An antibody Fv against Q9LSS7

The starting design was an antibody Fv modelled against the protein with UniProt accession Q9LSS7, where both of its chains rested on a surface made mostly of loops.

Target sequence: MGNTSDDDKILSYEDVVLRRSDLDILNGPIFLNDRVIEFYLSFLSTVHSSTTISLIPPSIAFWISNCPDTEYLKDFMKPLNLRDKDLLILPVNDNSNVEVAEGGLHWSLLVYYKEANTFVHHDSYMGVNRWSAKQLFKAVSPFVSNGDASYKECTDTPQQKNGYDCGVFLLATARVICEWFSSGGMKNRDELWFANVKETVPDLVNHLREEILALIKKLMSESVSK

Starting design: VH: QVQLQESGPGLVKPSQTLSLTCSFSGFSLSTSGVGVGWIRQPSGKGLEWLAYIYWDDDKSYNPSLKSRLTISKDTSKNQVSLKITSVTAADTAVYFCARYPANTFDYWGQGTLVTVSS VL: DIQMTQSTSSLSASVGDRVTITCRASQRITNYLSWYQQKPGKAVKLLIYYASSLQSGVPSRFSGSGSGTDYTLTISSLQQEDFATYFCQQSYSTPYTFGQGTKLEIK

The two are predicted to dock like this:
Amino acid sequence: MGNTSDDDKILSYEDVVLRRSDLDILNGPIFLNDRVIEFYLSFLSTVHSSTTISLIPPSIAFWISNCPDTEYLKDFMKPLNLRDKDLLILPVNDNSNVEVAEGGLHWSLLVYYKEANTFVHHDSYMGVNRWSAKQLFKAVSPFVSNGDASYKECTDTPQQKNGYDCGVFLLATARVICEWFSSGGMKNRDELWFANVKETVPDLVNHLREEILALIKKLMSESVSK
Amino acid sequence: QVQLQESGPGLVKPSQTLSLTCSFSGFSLSTSGVGVGWIRQPSGKGLEWLAYIYWDDDKSYNPSLKSRLTISKDTSKNQVSLKITSVTAADTAVYFCARYPANTFDYWGQGTLVTVSS
Amino acid sequence: DIQMTQSTSSLSASVGDRVTITCRASQRITNYLSWYQQKPGKAVKLLIYYASSLQSGVPSRFSGSGSGTDYTLTISSLQQEDFATYFCQQSYSTPYTFGQGTKLEIK
Repeated sequence: MGNTSDDDKILSYEDVVLRRSDLDILNGPIFLNDRVIEFYLSFLSTVHSSTTISLIPPSIAFWISNCPDTEYLKDFMKPLNLRDKDLLILPVNDNSNVEVAEGGLHWSLLVYYKEANTFVHHDSYMGVNRWSAKQLFKAVSPFVSNGDASYKECTDTPQQKNGYDCGVFLLATARVICEWFSSGGMKNRDELWFANVKETVPDLVNHLREEILALIKKLMSESVSK
Repeated sequence: QVQLQESGPGLVKPSQTLSLTCSFSGFSLSTSGVGVGWIRQPSGKGLEWLAYIYWDDDKSYNPSLKSRLTISKDTSKNQVSLKITSVTAADTAVYFCARYPANTFDYWGQGTLVTVSS
Repeated sequence: DIQMTQSTSSLSASVGDRVTITCRASQRITNYLSWYQQKPGKAVKLLIYYASSLQSGVPSRFSGSGSGTDYTLTISSLQQEDFATYFCQQSYSTPYTFGQGTKLEIK
């Protein structure tokens, strides 16, 4: 019996439902799924100001990239109020066509910073998501700028050394950028968050799975009514 | 342009320590987000990854050579070194260094032959 | 350790032929697969990374495909300079491992 019918719900957090298999993903050298990524992005959203920062769920970012109809996209985007946000965190995935036979799945991060009017792409594996990130950039840009936002690939992004930690790099980078913004976006930082990411993410990646697992276990114990 | 060049002793006696140096240009381990790795190839055989060292001093070694390997960098000289202790005839190979941006090797040196013989 | 198998150790082909070289991993490697070209007396050259991403400066006649455990390098119209030995490498986890190579020879 190899099916997942025994995959029990373990936690409801915001709009995310985590299951027991999600803990196994965090414990192993295993590729992070959409649920773990969405969970931690939701957590960052509760820790940082939701009125100035928007952390977009993976499913929403995927839909935005693949929406074929400009009017549907406009109606979908309106309630998100992205133009009111100072910082957008958007997960990027390399499989824009989910009908293709199962293969590699690569996570990266697209970030919009309103003050610089710039989208920055962070890819922990040699820029392989560049085209997917550009699709997402083109879809989102009209809703946050007057069509004049610039796009930048950050070539100093810390690089992964295995095939299963790209999601961890995404989350670590997102966290460092949120912390940079929240601790004093009013501080005079000349190079955006790039130095912070370069200096902090490599060490953070070594511990982040354990941190997320501990966080989930803490939240599970707080939600238990006995 | 990215270039890498290996240098080594050519001939080493069994039980001695093999020391190799990779000298490179066109990138820097102080400012680039990349590293350098070592790969070897015994005559007529396949490629075997040995180690990497990354710009932030993160290191990894092939466990099959357990504790015999030491990799280090001298960022100011654009050099990476590999030492292999207690060599045997099984360590006879062409040794390559290569630039390591992430878990792959995008630019390689031409290799240096090392023979372990009494 | 992840074993990489190239079932064909040598291939004979003519200039202009379409050539396919295969590589199989002992477990899923989720597209973390690179292809290299080795010629005698020359530095090894990266051709393809992430299963299908073409390295800068590599001719477009080279392409990579596959997923899971099964990967393919294709040369769409073989040129004289393409006679070499081709290796795959999994980049999924350390120790990084290589296939044993496929030597492409002139027919």

All the structures and binding effects described here were computed, and none was measured. Numbering is sequential along each chain and follows no antibody scheme. Binder residues are marked heavy or light, and all others belong to the target.

Heavy Y52, Y54 and Y100 gathered around target K161, which also formed a salt bridge with heavy D58. The heavy CDR-H3 loop lay across Y125 and M126, while heavy W55 leaned on K198. Light Y32 hydrogen-bonded to H106 and Q160, light Y49 and Y50 covered V128, and light Y92 lay along G163 and Y164. This design was the first reference; each mutant was built on the current reference and compared with it.

The first mutant, heavy D58E with light Y92F, scored about level with the reference. The longer acid kept the salt bridge to K161, and phenylalanine kept both the packing against G163 and Y164 and the backbone hydrogen bond to G163, none of which needs a hydroxyl. Neither replacement was kept.

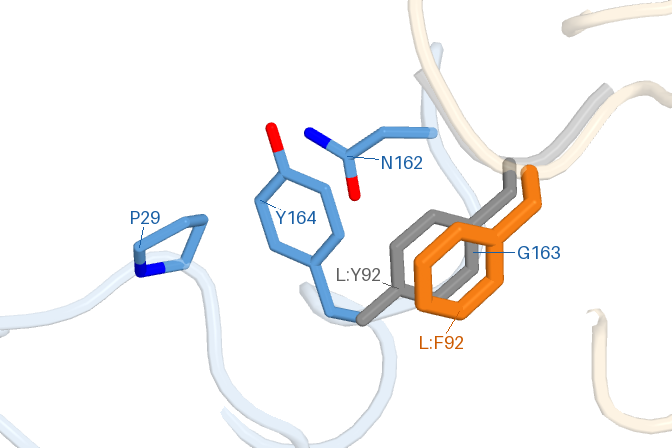
Light Y92F with target P29, N162, G163 and Y164, showing the old side chain in gray, the new one in orange and target residues in blue. Throughout, dashed lines are the polar contacts of just the one model drawn; the discussion ignores those that don't recur across predictions.

Heavy P101I with light Y32H gave a large predicted loss and was dropped. The proline had rested on M126, and the tyrosine had contacted Y125 and G163 besides making its two hydrogen bonds. The mutant could not be placed reliably on the target. Losing proline's rigidity or tyrosine's reach could each have been responsible.

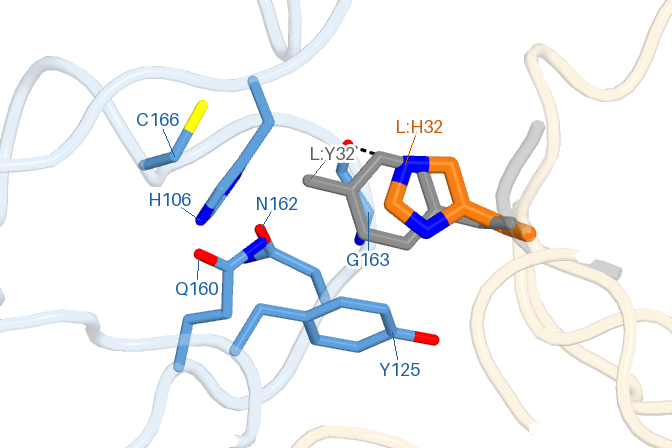
Light Y32H with target H106, Y125, Q160, N162, G163 and C166.

Heavy Y100W with heavy N103S came out ahead in the prediction and became the reference. Tryptophan lay against K161 as tyrosine had. Serine gave up asparagine's hydrogen bond to the N162 backbone and only grazed Y125, Q160 and K161. Nearby, heavy T104 gained a hydrogen bond to Y125, and heavy Y52 lost touch with K161. A smaller residue may have let the loop settle better, although this pair alone could not assign the credit.

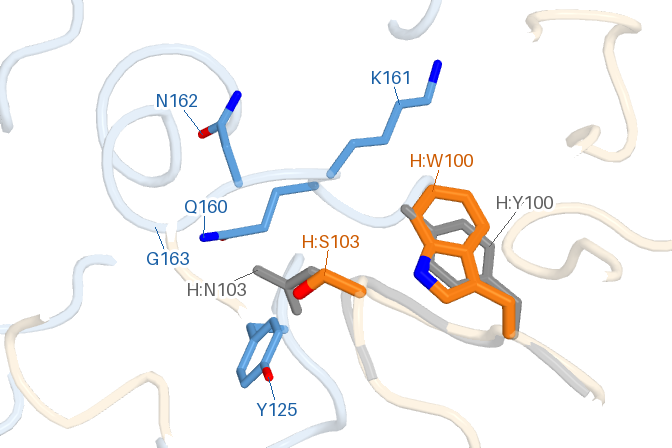
Heavy N103S and Y100W with target Y125, Q160, K161, N162 and G163.

With heavy S32D and light N31F, the Fv was far less likely to bind, by the model, and the reference stood. Heavy S32 had hydrogen-bonded to the D156 backbone and touched K198, while light N31 had touched L105. No dependable binding mode emerged. Aspartate may have been repelled by D156, or the phenyl ring may have been too bulky beside L105.

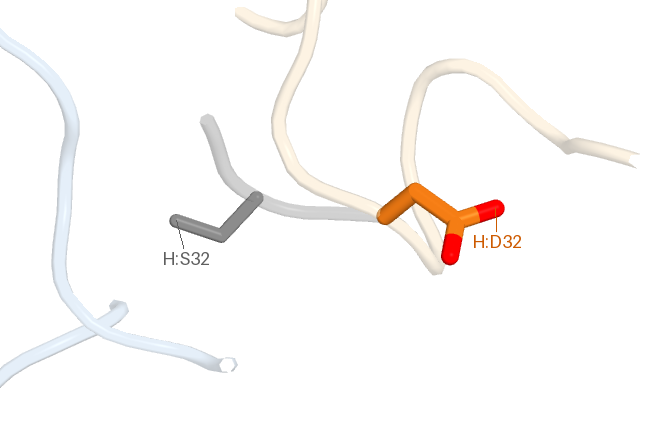
Heavy S32D, with the old binder laid onto the new pose and no target residue near enough to draw.

Heavy W100Y with light T94D scored below the reference and was set aside. The restored tyrosine did not hold tryptophan's contact with K161, and heavy Y54 lost a hydrogen bond to the Q159 backbone, though heavy D56 gained a salt bridge to K161. Light position 94 made no lasting contact as either residue, so its part in the result was unclear.

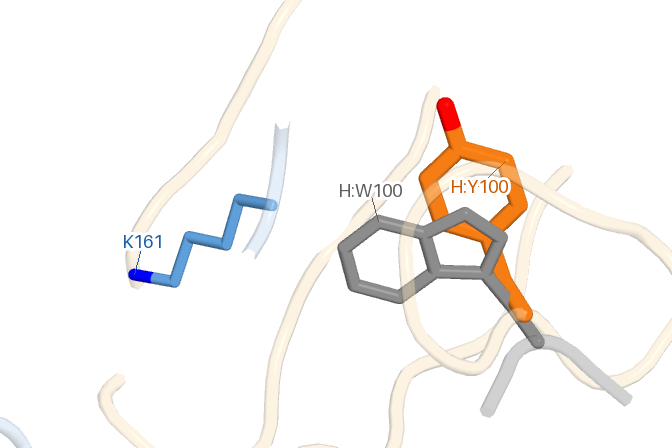
Heavy W100Y with target K161.

The single replacement heavy P101H fell far behind in the prediction and was discarded. Proline had sat against M126, whereas the histidine mutant found no convincing placement. This position alone was therefore enough to upset the modelled complex. Like isoleucine earlier, histidine is larger and lacks proline's backbone constraint, suggesting a need for a compact residue that holds the loop's shape.

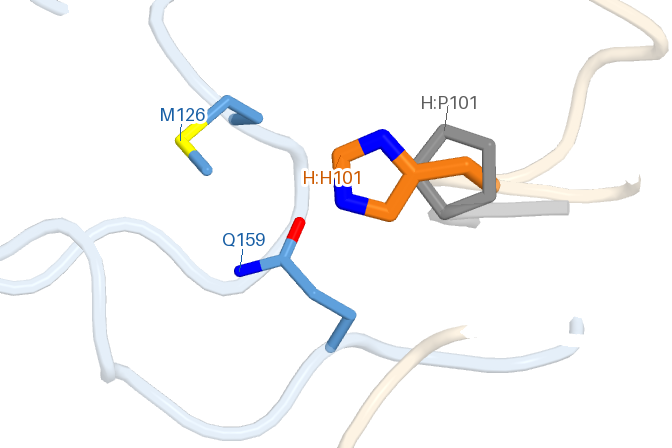
Heavy P101H with target M126 and Q159.

Pairing heavy Y54F with heavy W100Y left the prediction essentially unchanged, and neither was adopted. Both new rings contacted K161, although phenylalanine could not make the hydrogen bond to the Q159 backbone. Heavy S103 took over from heavy T104 as the hydrogen-bond partner of Y125. The result hinted that tryptophan had not been essential to the earlier predicted gain.

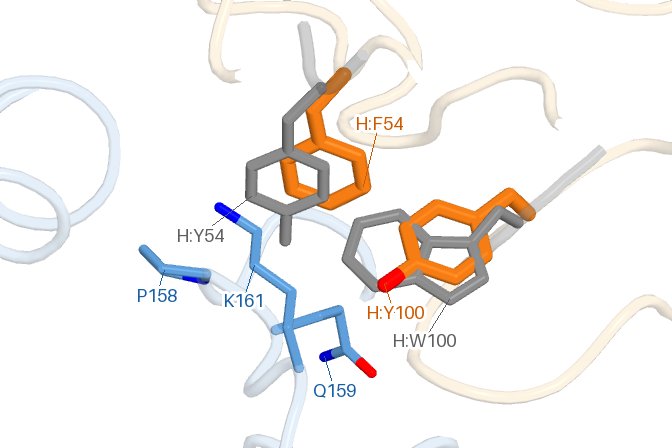
Heavy Y54F and W100Y with target P158, Q159 and K161.

Heavy W100Y with light S53Y produced a predicted gain, making this mutant the reference. Light S53 had only brushed V128, whereas tyrosine lay against it and hydrogen-bonded to its backbone. Heavy Y100 kept the contact with K161, joined by heavy Y52 and S103, and that serine again bonded to Y125. Light Y50 lost its hydrogen bond to D94. Either the added coverage of V128 or the repacking around K161 could have helped.

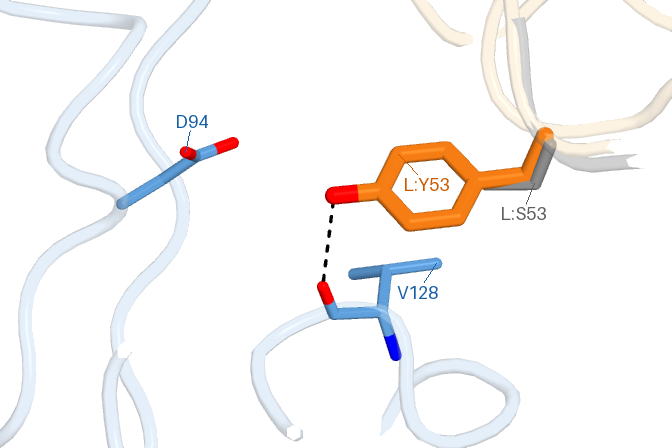
Light S53Y with target D94 and V128.

Light T30S with light Y92W came out behind in the prediction and was not retained. Serine touched target F31 as threonine had. Tryptophan kept the contacts with G163 and Y164 and reached target F31, but gave up tyrosine's hydrogen bond to the P29 backbone. Heavy A102 also lost contact with M126, so the larger ring may have shifted how the Fv sat.

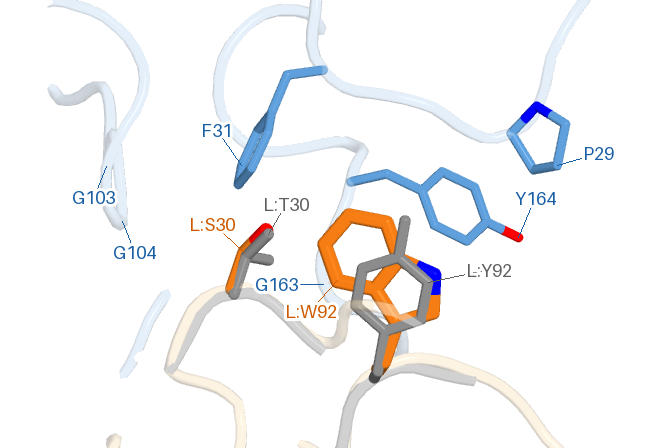
Light Y92W and T30S with target P29, F31, G103, G104, G163 and Y164.

Heavy G33Y combined with light Y92Q scored below the reference, which stayed in place. The new tyrosine reached K198, where glycine had made no stable contact. Glutamine preserved the backbone hydrogen bond to G163 but lost Y164 and P29, and heavy W55, A102 and S103 each lost a contact. Removing the ring beside Y164 and crowding heavy W55 away from K198 were both plausible costs, despite new polar contacts elsewhere.

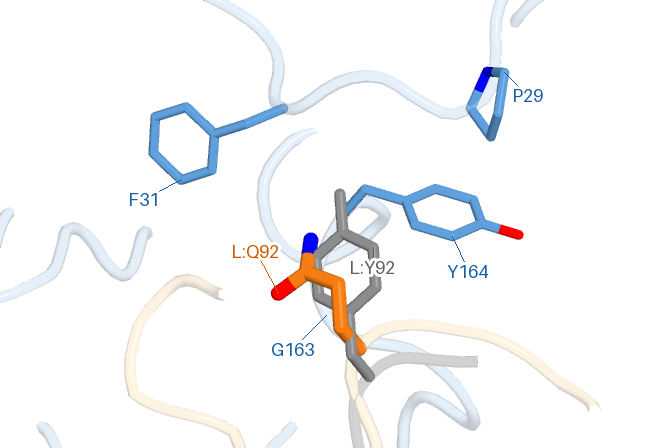
Light Y92Q with target P29, F31, G163 and Y164.

Heavy G33S with light Y53S made the Fv more likely to bind, by the model, and both were carried into a new reference. Heavy S33 supplied a hydrogen bond to D156 that glycine had lacked; a small hydroxyl is a natural partner for an aspartate. Light position 53 went back to skimming V128, while light Y50 recovered its bond to D94. Together, these bonds apparently outweighed the tyrosine's lost contacts.

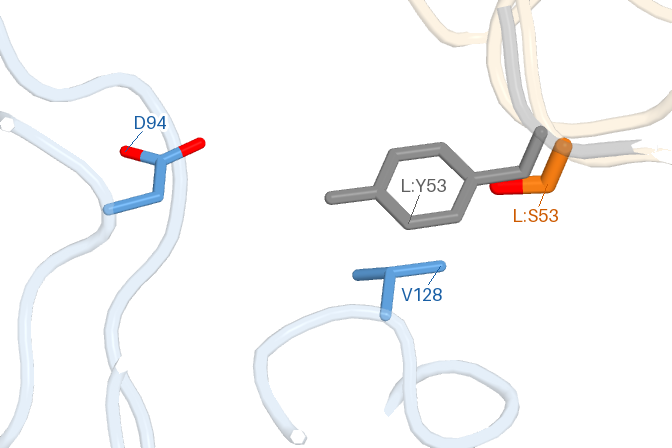
Light Y53S with target D94 and V128.

Heavy D57K with light A51T made no real difference to the prediction, so the reference held. Neither position engaged the target steadily, before or after. Neighbouring heavy D56 picked up a salt bridge to K161 and contact with P202, and heavy T31 hydrogen-bonded to K198, without any evident benefit.

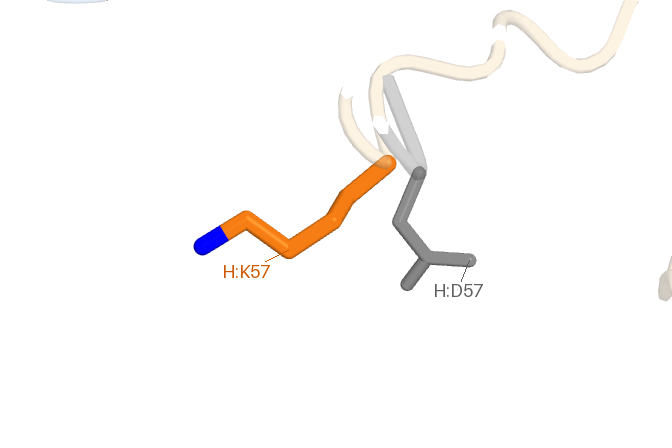
Heavy D57K, with no target residue near enough to draw.

Light N31T with light S93N scored on a par with the reference and was not taken forward. Threonine lost the contact with L105, while light position 93 stayed at the fringe near Y164. Light R28 gained a hydrogen bond to the E102 backbone as light Y50 lost its bond to D94, changes that may have cancelled out.

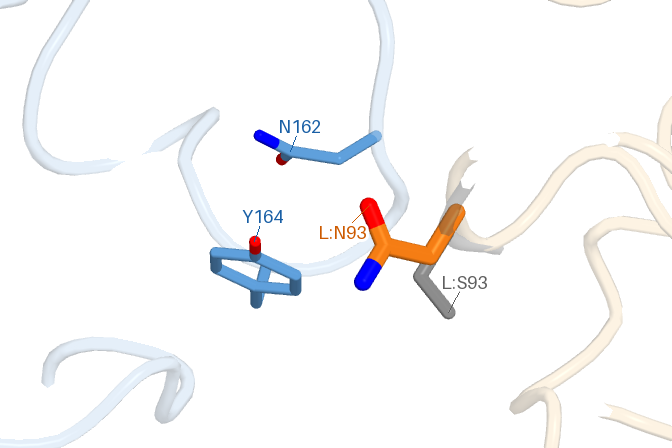
Light S93N with target N162 and Y164.

Heavy Y100D on its own was about neutral in the prediction, leaving the reference as it was. The ring's contact with K161 disappeared, and aspartate formed no lasting salt bridge in its place. The other residues surrounding that lysine were probably sufficient to hold it.

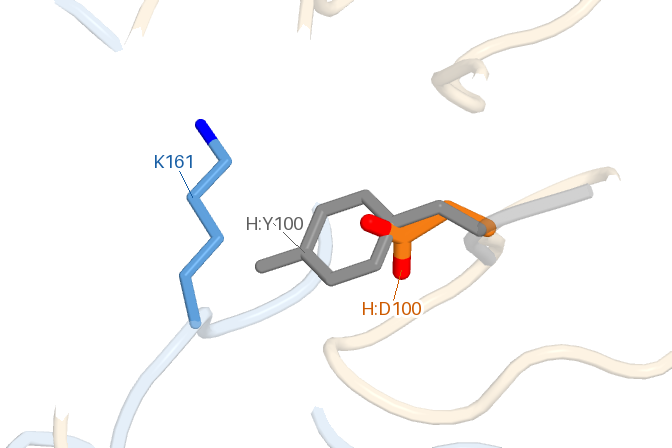
Heavy Y100D with target K161.

The best design was thus the reference reached through heavy G33S and light Y53S. It scored far above the start, with a confidently predicted interface. Because heavy position 100 and light position 53 had returned to their original residues, it differed from the start only by heavy G33S and heavy N103S.

Final design: VH: QVQLQESGPGLVKPSQTLSLTCSFSGFSLSTSSVGVGWIRQPSGKGLEWLAYIYWDDDKSYNPSLKSRLTISKDTSKNQVSLKITSVTAADTAVYFCARYPASTFDYWGQGTLVTVSS VL: DIQMTQSTSSLSASVGDRVTITCRASQRITNYLSWYQQKPGKAVKLLIYYASSLQSGVPSRFSGSGSGTDYTLTISSLQQEDFATYFCQQSYSTPYTFGQGTKLEIK

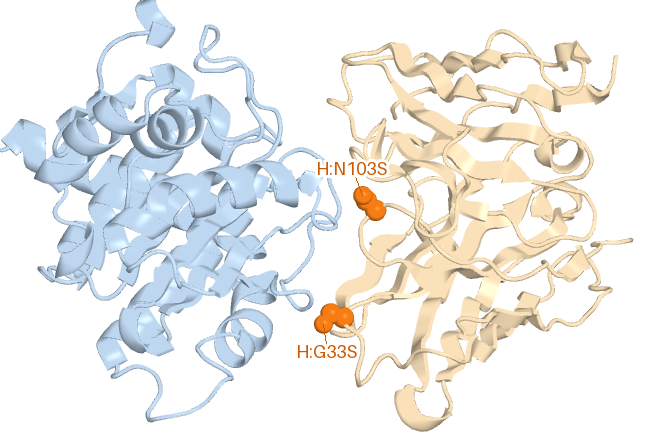
The whole final complex, with the target in pale blue, the binder in pale orange and the side chains of heavy G33S and N103S as orange spheres.

Overall, the predictions favored a binder that surrounded target K161 with aromatic rings at heavy 52 and 54 and an acid at heavy 58, while the ring at heavy 100 was dispensable. They favored small hydroxyl side chains at heavy 33 and 103, bonding to D156 and Y125 respectively, and proline at heavy 101 against M126. Heavy W55 covered K198, and light Y32, Y49 and Y50 provided rings and hydrogen bonds across target D94, H106, Y125, M126, V128 and Q160. Tyrosine or phenylalanine suited light 92, beside G163 and Y164.

The clearest thing to avoid was a bulkier replacement for heavy P101. Light Y32H, heavy S32D and light N31F each accompanied a large predicted loss, and heavy G33Y, light T94D and tryptophan or glutamine at light 92 accompanied more moderate ones, though all of these were tried only in pairs. The model preferred small polar adjustments within a preserved aromatic interface.